Mutations in a nanobody designed against GrpE

Target, protein GrpE from Lactobacillaceae: MAKDKQTPEEEVEETVETPDVDTETTEAVEIDPMVAMEAKVAEAEDKYLRAHAEMQNMQTRFAKEQAQAVKYASQKLAKSVLPALDNLERALQVEADDDAAKQIKTGVEMVYKTLASALEDNDIKAVGAEGEPFDPNFHQAIQSVPADEDHPADTIAQVLQKGYVLADRVIRPAMVAVYN

Starting binder, a 126-residue nanobody: QVQLVESGGGSVQAGGSLRLSCAASGNISSFNYMGWFRQAPGKEREGVAALNTRSGATYYADSVKGRFTVSLDNAKNTVYLQMNSLKPEDTALYYCAATSLLLVRGRLSAHLYDYWGQGTQVTVSA

A model of the two together, with the target as the first chain:
């Protein structure tokens, strides 16, 4: 606000106003007009500083929220594609005995490689490999196999379904059999 | 860029042994699997052995189980193939390969591997 110079809306004066409309004088509390203006300036500065701090907090929060949204933008699409990868992996089990079947299996292998590599290029990595230590943050044990001298307890015996992580977020855990 | 260099090939009589080496330039921890493949004249390239570079789990073709051993020396960034009880049918050009993919199946499928060496010849005479 500029100095109130502009216009006085007027008749301003003061004060404790009496209910009498005839009296413009206020006298019970005489406030120096300069002191009253300084109080208004201080109040405006306080409001400005509070609004500025709130705006800074909001900008910080929005930047953080935007970074999270960008970081995980592919999660929904990736999760929807995982069943196709699972089915391609299952197709890789099929034995190919003749030349036509071998060509089809090679094509399946190439499609699988292309999709798996695309996920890796987008920071989506598979988890769950035989021989790795079991980690409940990334793996879900749904079967157990007796441990022996060559297969320590609490290691992955078999991967029944791969898990996937996007950066540091688990999209789905690996479903594994664990040595006990 | 990753480079794989094989060595240790040569000629040997049936029943003999050879040890192949595959030196990797760069950090092999970026791979999930490294493996050995071979191609005999007139035949398709076939998987021989592979290992998971993180867990140490190993995988072998049925034709070499019990005779071949794949191993990793992390300090030297080198994968080895110890070949014992060699047969004339083992004669082939042997390749080292690596992939960053985490494989549940097809660990011996050449099409799933991205990086390849130039190969080293192994010849087993009767």
């Amino acid at each position: 606000m500029a100095k109130d110079k502009q216009t006085p809306e007027e008749e301003v004066e003061e004060t404790v106003e009496t209910p009498d409309v005839d009296t413009e004088t206020t006298e019970a509390v005489e406030i120096d007009p300069m002191v009253a203006m300084e109080a208004k300036v201080a109040e405006a500065e306080d409001k400005y500083l509070r609004a500025h701090a709130e705006m800074q907090n909001m900008q910080t929060r929005f930047a953080k929220e935007q970074a999270q949204a960008v970081k995980y933008a592919s999660q929904k699409l990736a999760k929807s594609v995982l069943p196709a990868l699972d089915n391609l992996e299952r197709a890789l089990q099929v034995e190919a005995d003749d030349d036509a079947a071998k060509q089809i299996k090679t094509g399946v292998e190439m499609v699988y490689k292309t999709l798996a590599s695309a996920l890796e290029d987008n920071d989506i990595k598979a988890v769950g490999a035989e021989g790795e230590p079991f980690d409940p943050n990334f793996h879900q044990a749904i079967q157990s196999v007796p441990a022996d001298e060559d297969h320590p307890a609490d290691t992955i015996a078999q991967v029944l379904q791969k898990g996937y992580v996007l950066a540091d977020r688990v999209i789905r855990p690996a479903m594994v059999a664990v040595y006990n | 860029q990753v480079q794989l260099v094989e060595s240790g090939g040569g000629s040997v009589q049936a029943g003999g042994s050879l040890r192949l080496s595959c030196a990797a330039s760069g950090n092999i921890s970026s791979f999930n699997y490294m493996g050995w493949f071979r191609q005999a004249p007139g035949k398709e390239r076939e998987g021989v052995a592979a290992l998971n570079t993180r867990s140490g789990a190993t995988y072998y073709a049925d034709s070499v189980k019990g005779r071949f051993t794949v191993s990793l020396d992390n300090a030297k960034n080198t994968v080895y193939l110890q070949m014992n009880s060699l047969k004339p049918e083992d004669t082939a050009l042997y390749y080292c390969a690596a992939t960053s993919l985490l494989l549940v199946r097809g660990r011996l499928s050449a099409h799933l591997y991205d990086y390849w060496g130039q190969g080293t010849q192994v010849t087993v005479s009767a």

The site on the target comprised a helical surface (E89 to Q93 and T106 to E120) and neighbouring strands and loops (A126 to E132 and V159 to K162). The binder met it through CDR3 and CDR2. Numbering runs sequentially along each chain, and every mutation is in the binder. All structures and effects here were computed, and none was confirmed by experiment.

1. R105Q replaced a CDR3 arginine that lay against target L92 and Q93. The binder bearing it was predicted to fall far short of the starting design. No reliable binding geometry emerged, suggesting that arginine's reach or charge mattered here.

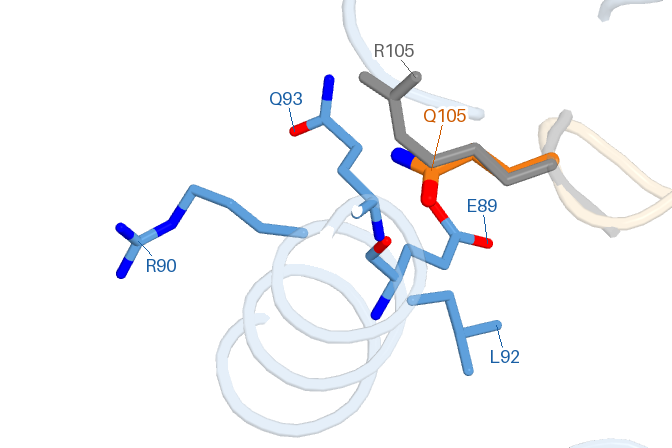
R105Q overlaid on the earlier pose near target E89, L92 and Q93, with the old side chain gray, the new one orange and target residues blue. Throughout, dashed lines are the polar contacts of just the one model drawn; the discussion ignores those that don't recur across predictions.

2. D114S removed the CDR3 aspartate that formed a salt bridge with target K113. The predicted outcome was a greatly destabilized complex. The mutant could not be placed with confidence, probably because serine cannot pair with the lysine's charge.

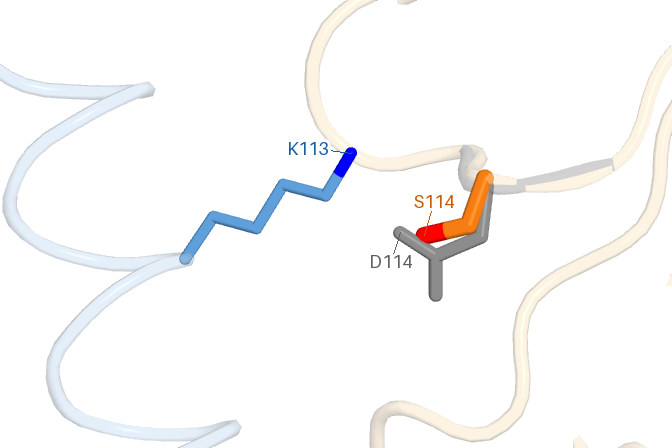
D114S overlaid on the earlier pose beside target K113.

3. N52L changed a CDR2 asparagine that only grazed target A129. Following this mutation, predicted binding was enhanced, and the mutant became the best design so far. Leucine settled against A129, plausibly a better match for its methyl group than a polar amide. Binder R54 gained a salt bridge to target E132 and binder Y59 leaned on target E130, while binder L102 and H111 shed some packing.

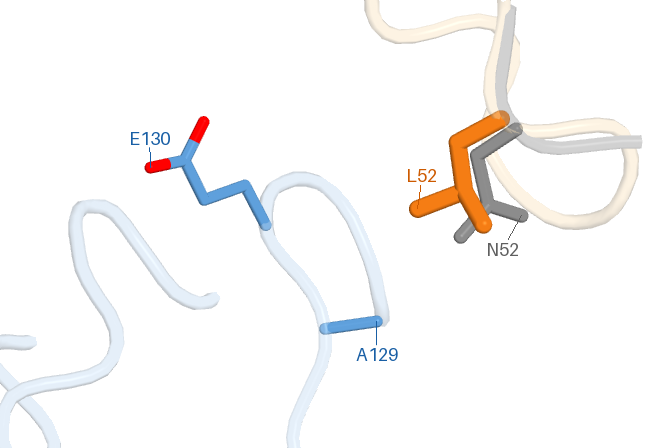
N52L beside target A129 and E130.

4. L101Q/V104E, made on the N52L design, altered two CDR3 residues: L101 rested on target K113 and A116, and V104 on target V159 and K162. In the prediction, this mutant badly underperformed the best design so far and had no dependable pose. Both mutations put polar groups into nonpolar contacts, so either could have been responsible.

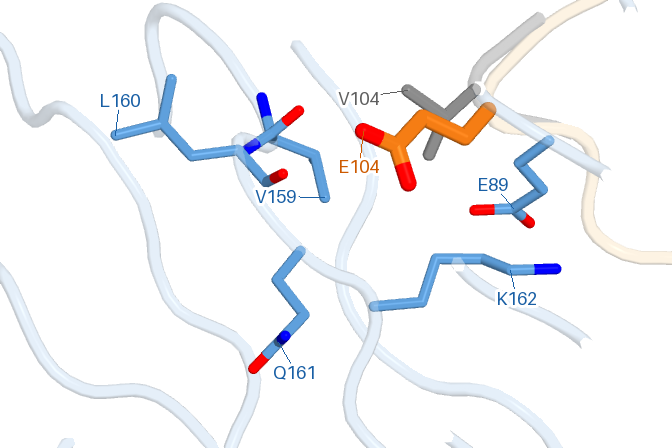
V104E overlaid on the earlier pose near target V159 and K162.

5. L101Y/L112D replaced the leucine on target K113 and A116 along with another CDR3 leucine, which lay on target E109 and K113. The computed outcome was a much less stable complex, with no trustworthy pose. Tyrosine may have crowded the helix, or aspartate may have been repelled by E109.

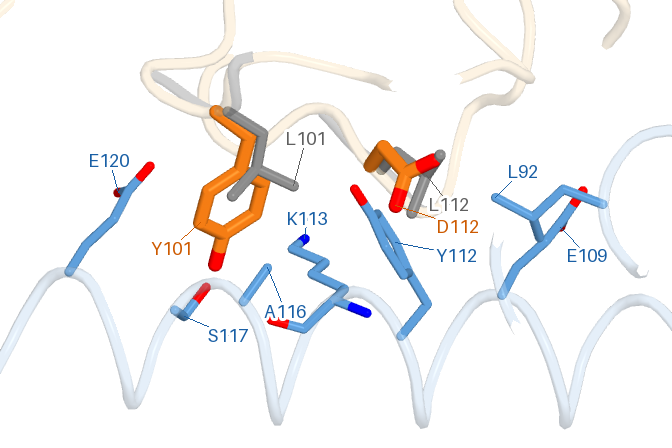
L101Y/L112D overlaid on the earlier pose near target E109, K113 and A116.

6. L112Y changed only the leucine on target E109 and K113. Following it, predicted binding was sharply reduced. The binder found no convincing placement, perhaps because a rigid ring fitted poorly where leucine had sat.

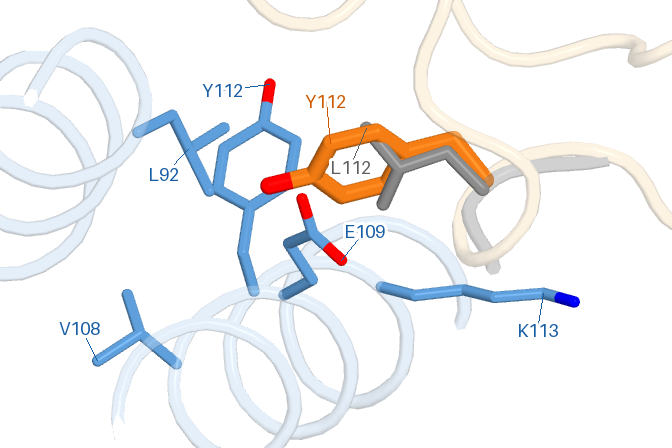
L112Y overlaid on the earlier pose near target E109, Y112 and K113.

7. S100K exchanged a CDR3 serine that was hydrogen-bonded to target E120. The binder bearing it was predicted to perform like the best design so far, which was retained. Lysine made no lasting contact with the target despite the nearby acid, so the serine's hydrogen bond appeared dispensable.

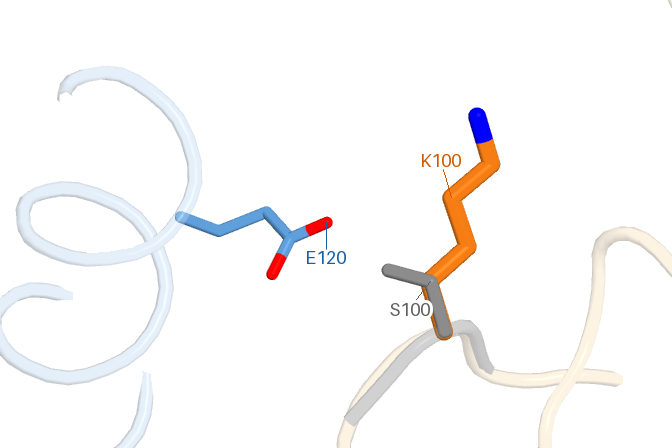
S100K near target E120.

8. L102V/H111S shortened two CDR3 side chains. L102 covered target A126, V127 and G128, and H111 touched target T106 and E109; their backbones hydrogen-bonded to target K162 and K113, respectively. The modelled outcome was severe destabilization, with the pose left uncertain. Lost packing at either position could explain it.

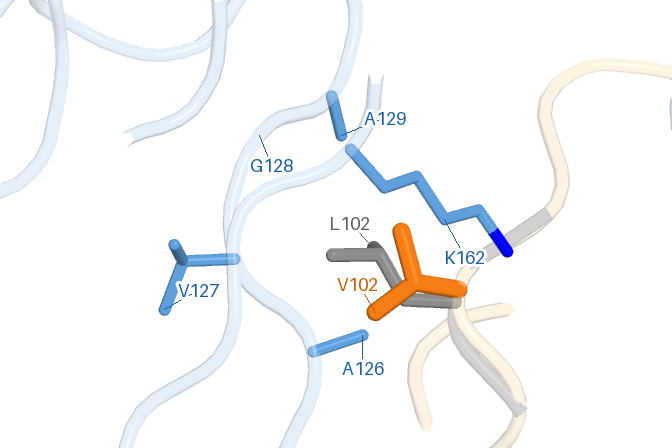
L102V near target A126, V127, G128 and K162.

9. L101F put an aromatic ring in place of the leucine on target K113 and A116. Following this change, predicted binding fell steeply. Phenylalanine kept both contacts and reached target E120, but binder R105 came away from target L92. The ring may have shifted the loop, consistent with a spot best matched by leucine's shape.

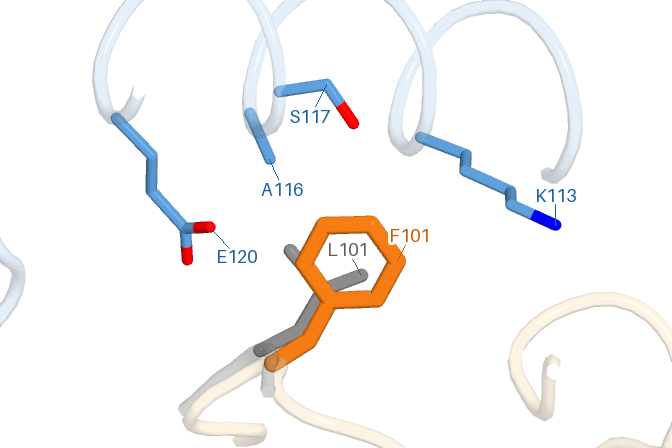
L101F near target K113, A116 and E120.

10. S55L/L112M replaced a CDR2 serine that hydrogen-bonded to the target E130 backbone and touched G131, together with the leucine on target E109 and K113. This mutant was predicted to do far worse than the best design so far. Methionine added a contact with target Y112, and L55 lay on target G131 and E132 without the hydrogen bond. Binder L52 lost target A129 and binder Y59 lost target E130, suggesting a displaced CDR2, although neither mutation was isolated.

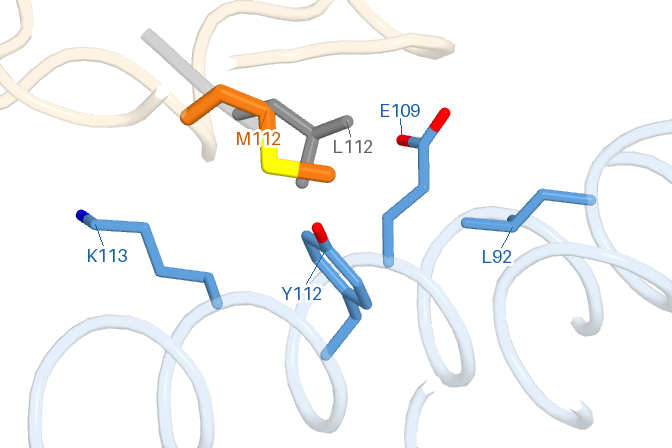
L112M near target E109, Y112 and K113.

11. L112I swapped the leucine on target E109 and K113 for its isomer. The predicted outcome was a heavily destabilized complex, lacking a well-defined pose. Since size and hydrophobicity were conserved, branching next to the backbone was the likely difficulty.

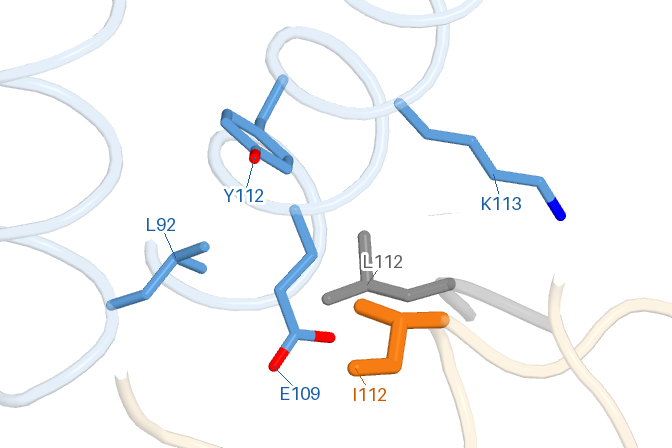
L112I near target L92, E109, Y112 and K113.

12. S55D introduced an acid at the serine that bonded to the target E130 backbone and touched G131. Following this mutation, computed binding was greatly reduced, and no credible pose was found. Aspartate, like leucine, lacks serine's hydroxyl donor, and it would also place negative charge near target E130 and E132.

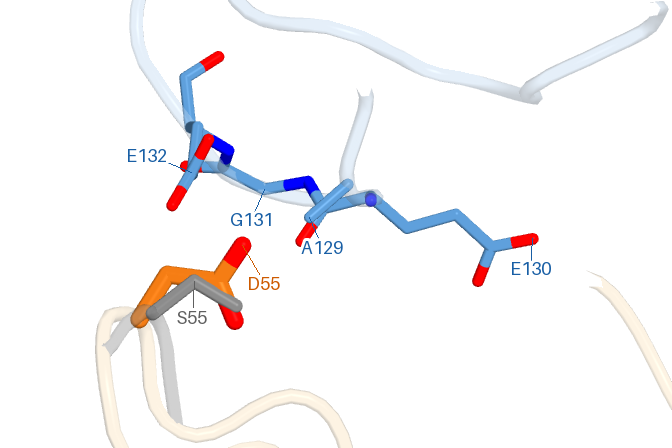
S55D overlaid on the earlier pose near target E130, G131 and E132.

13. L102E replaced the leucine covering target A126 to G128, whose backbone bonded to target K162. The binder bearing it was predicted to trail the best design so far by a wide margin. Its placement was unresolved, probably because a carboxylate suited this largely nonpolar patch poorly.

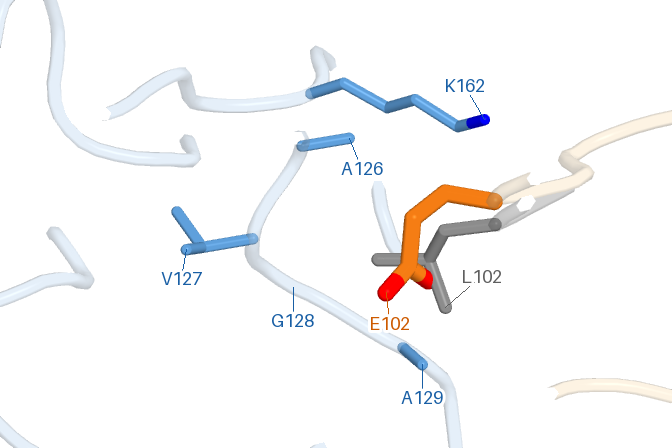
L102E near target A126, V127, G128 and K162.

14. Y33T/S100K changed a CDR1 tyrosine with no persistent target contact and the serine bonded to target E120. The predicted outcome was a more stable complex, and both mutations were carried forward with N52L. T33 also stayed clear of the target, and K100 only brushed E120. Elsewhere, binder R54 and R105 gained hydrogen bonds to the backbones of target A126 and V159, respectively, and binder L102 regained target A129. Because S100K alone had been neutral, the gain pointed to Y33T, alone or in concert with K100, perhaps by letting the loops settle differently.

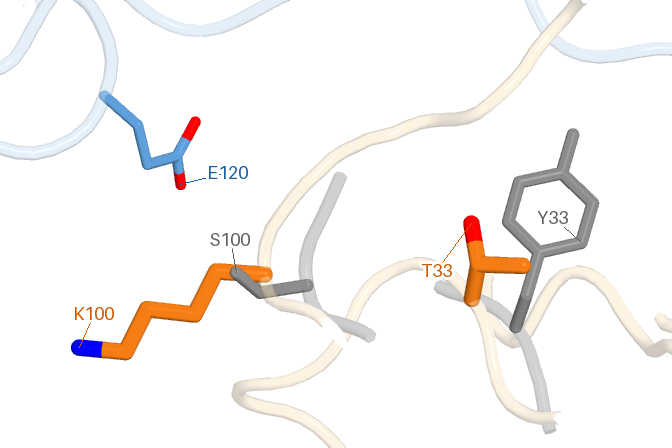
Y33T/S100K, with target E120 shown.

15. L102W/V104E, made on this new best design, replaced the leucine on target A126, V127 and A129 and the valine on target V159 and K162. Following these mutations, predicted binding was much weaker, with no secure pose. Tryptophan's bulk or glutamate's charge could each have upset the packing.

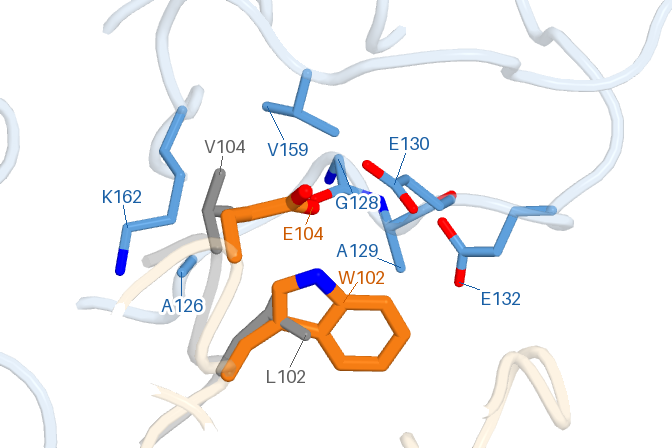
L102W/V104E overlaid on the earlier pose near target A126, A129, V159 and K162.

16. K100P/L112F altered the lysine that brushed target E120 and the leucine that now touched only target E109. The mutant was predicted to underperform the best design so far by a large margin. Proline lay against E120 and phenylalanine spread over target E109, Y112 and K113, but binder R105 lost its bond to target V159. Either proline's rigidity or the ring's shape may have distorted CDR3.

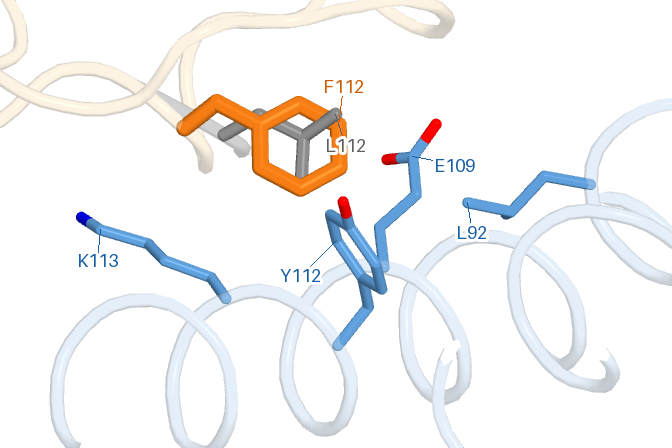
L112F near target E109, Y112 and K113.

17. V104W/D114W placed tryptophans at the valine on target V159 and K162 and at the aspartate paired with target K113. The computed outcome was a far less stable complex. W104 lay along target V159 to K162 and hydrogen-bonded to the V159 backbone, while binder R105 lost its bond there. W114 touched K113 without a salt bridge. Losing that charge pair, as in D114S, was a plausible cause, though W104 may have contributed.

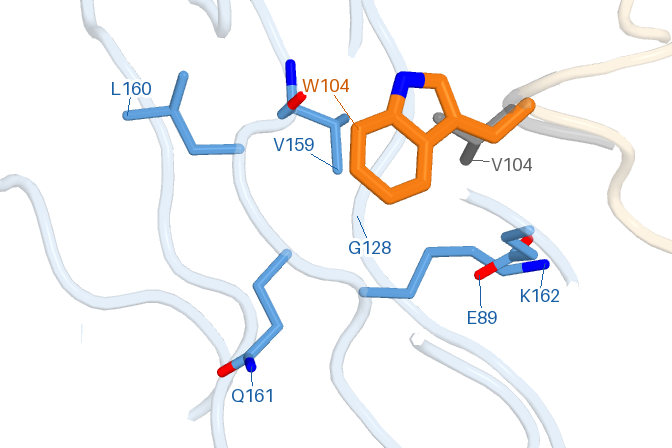
V104W near target V159, L160, Q161 and K162.

18. L112I was made again, now on the Y33T/N52L/S100K background, where the leucine touched target E109. Following it, predicted binding was reduced, so the best design so far stood. This time a pose held: isoleucine contacted target L92, E109 and Y112, while binder H111 lost E109. Altered branching may have nudged the neighbouring histidine away.

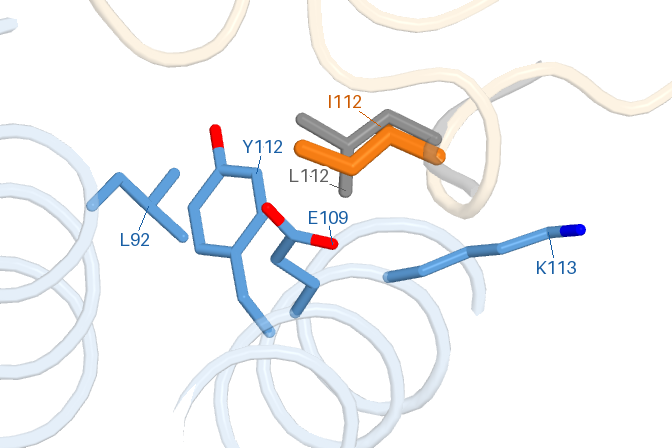
L112I near target L92, E109 and Y112.

The best design overall was Y33T/N52L/S100K, which had a confidently modelled interface and was predicted to bind far better than the starting design.

Final sequence: QVQLVESGGGSVQAGGSLRLSCAASGNISSFNTMGWFRQAPGKEREGVAALLTRSGATYYADSVKGRFTVSLDNAKNTVYLQMNSLKPEDTALYYCAATKLLLVRGRLSAHLYDYWGQGTQVTVSA

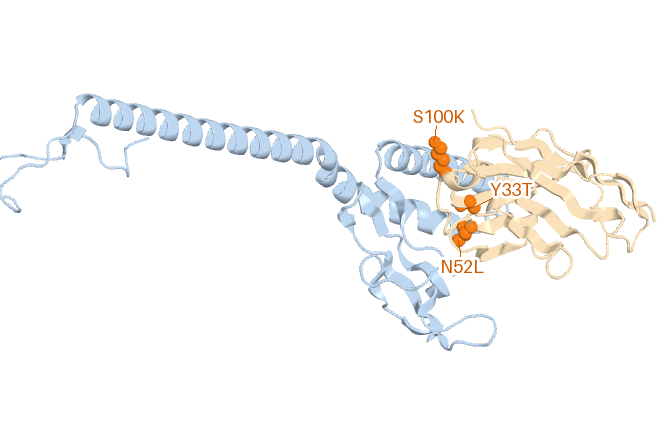
The whole final complex, with the target pale blue, the binder pale orange and the side chains that differ from the start as orange spheres.

The predictions favored keeping the CDR3 contacts that carried the interface. On the helical surface, this meant binder R105 against target L92 and Q93, an acid at binder 114 for target K113, and leucines at binder 101 and 112. On the strands and loops, it meant leucine at binder 102 and probably valine at 104, which was never mutated alone. In CDR2, they favored leucine at 52 against target A129 and a small hydrogen-bond donor at 55 for the target E130 backbone. Threonine at binder 33 appeared to help indirectly, at least alongside K100, and position 100 accepted serine or lysine.

The predictions argued against acids at binder 55 or 102, aromatic rings at 101 or 112, and removing the charge at 105 or 114. Even isoleucine was a poor substitute at 112. Larger side chains often touched more of the target while predicted binding fell, so fit appeared to matter more than added contact.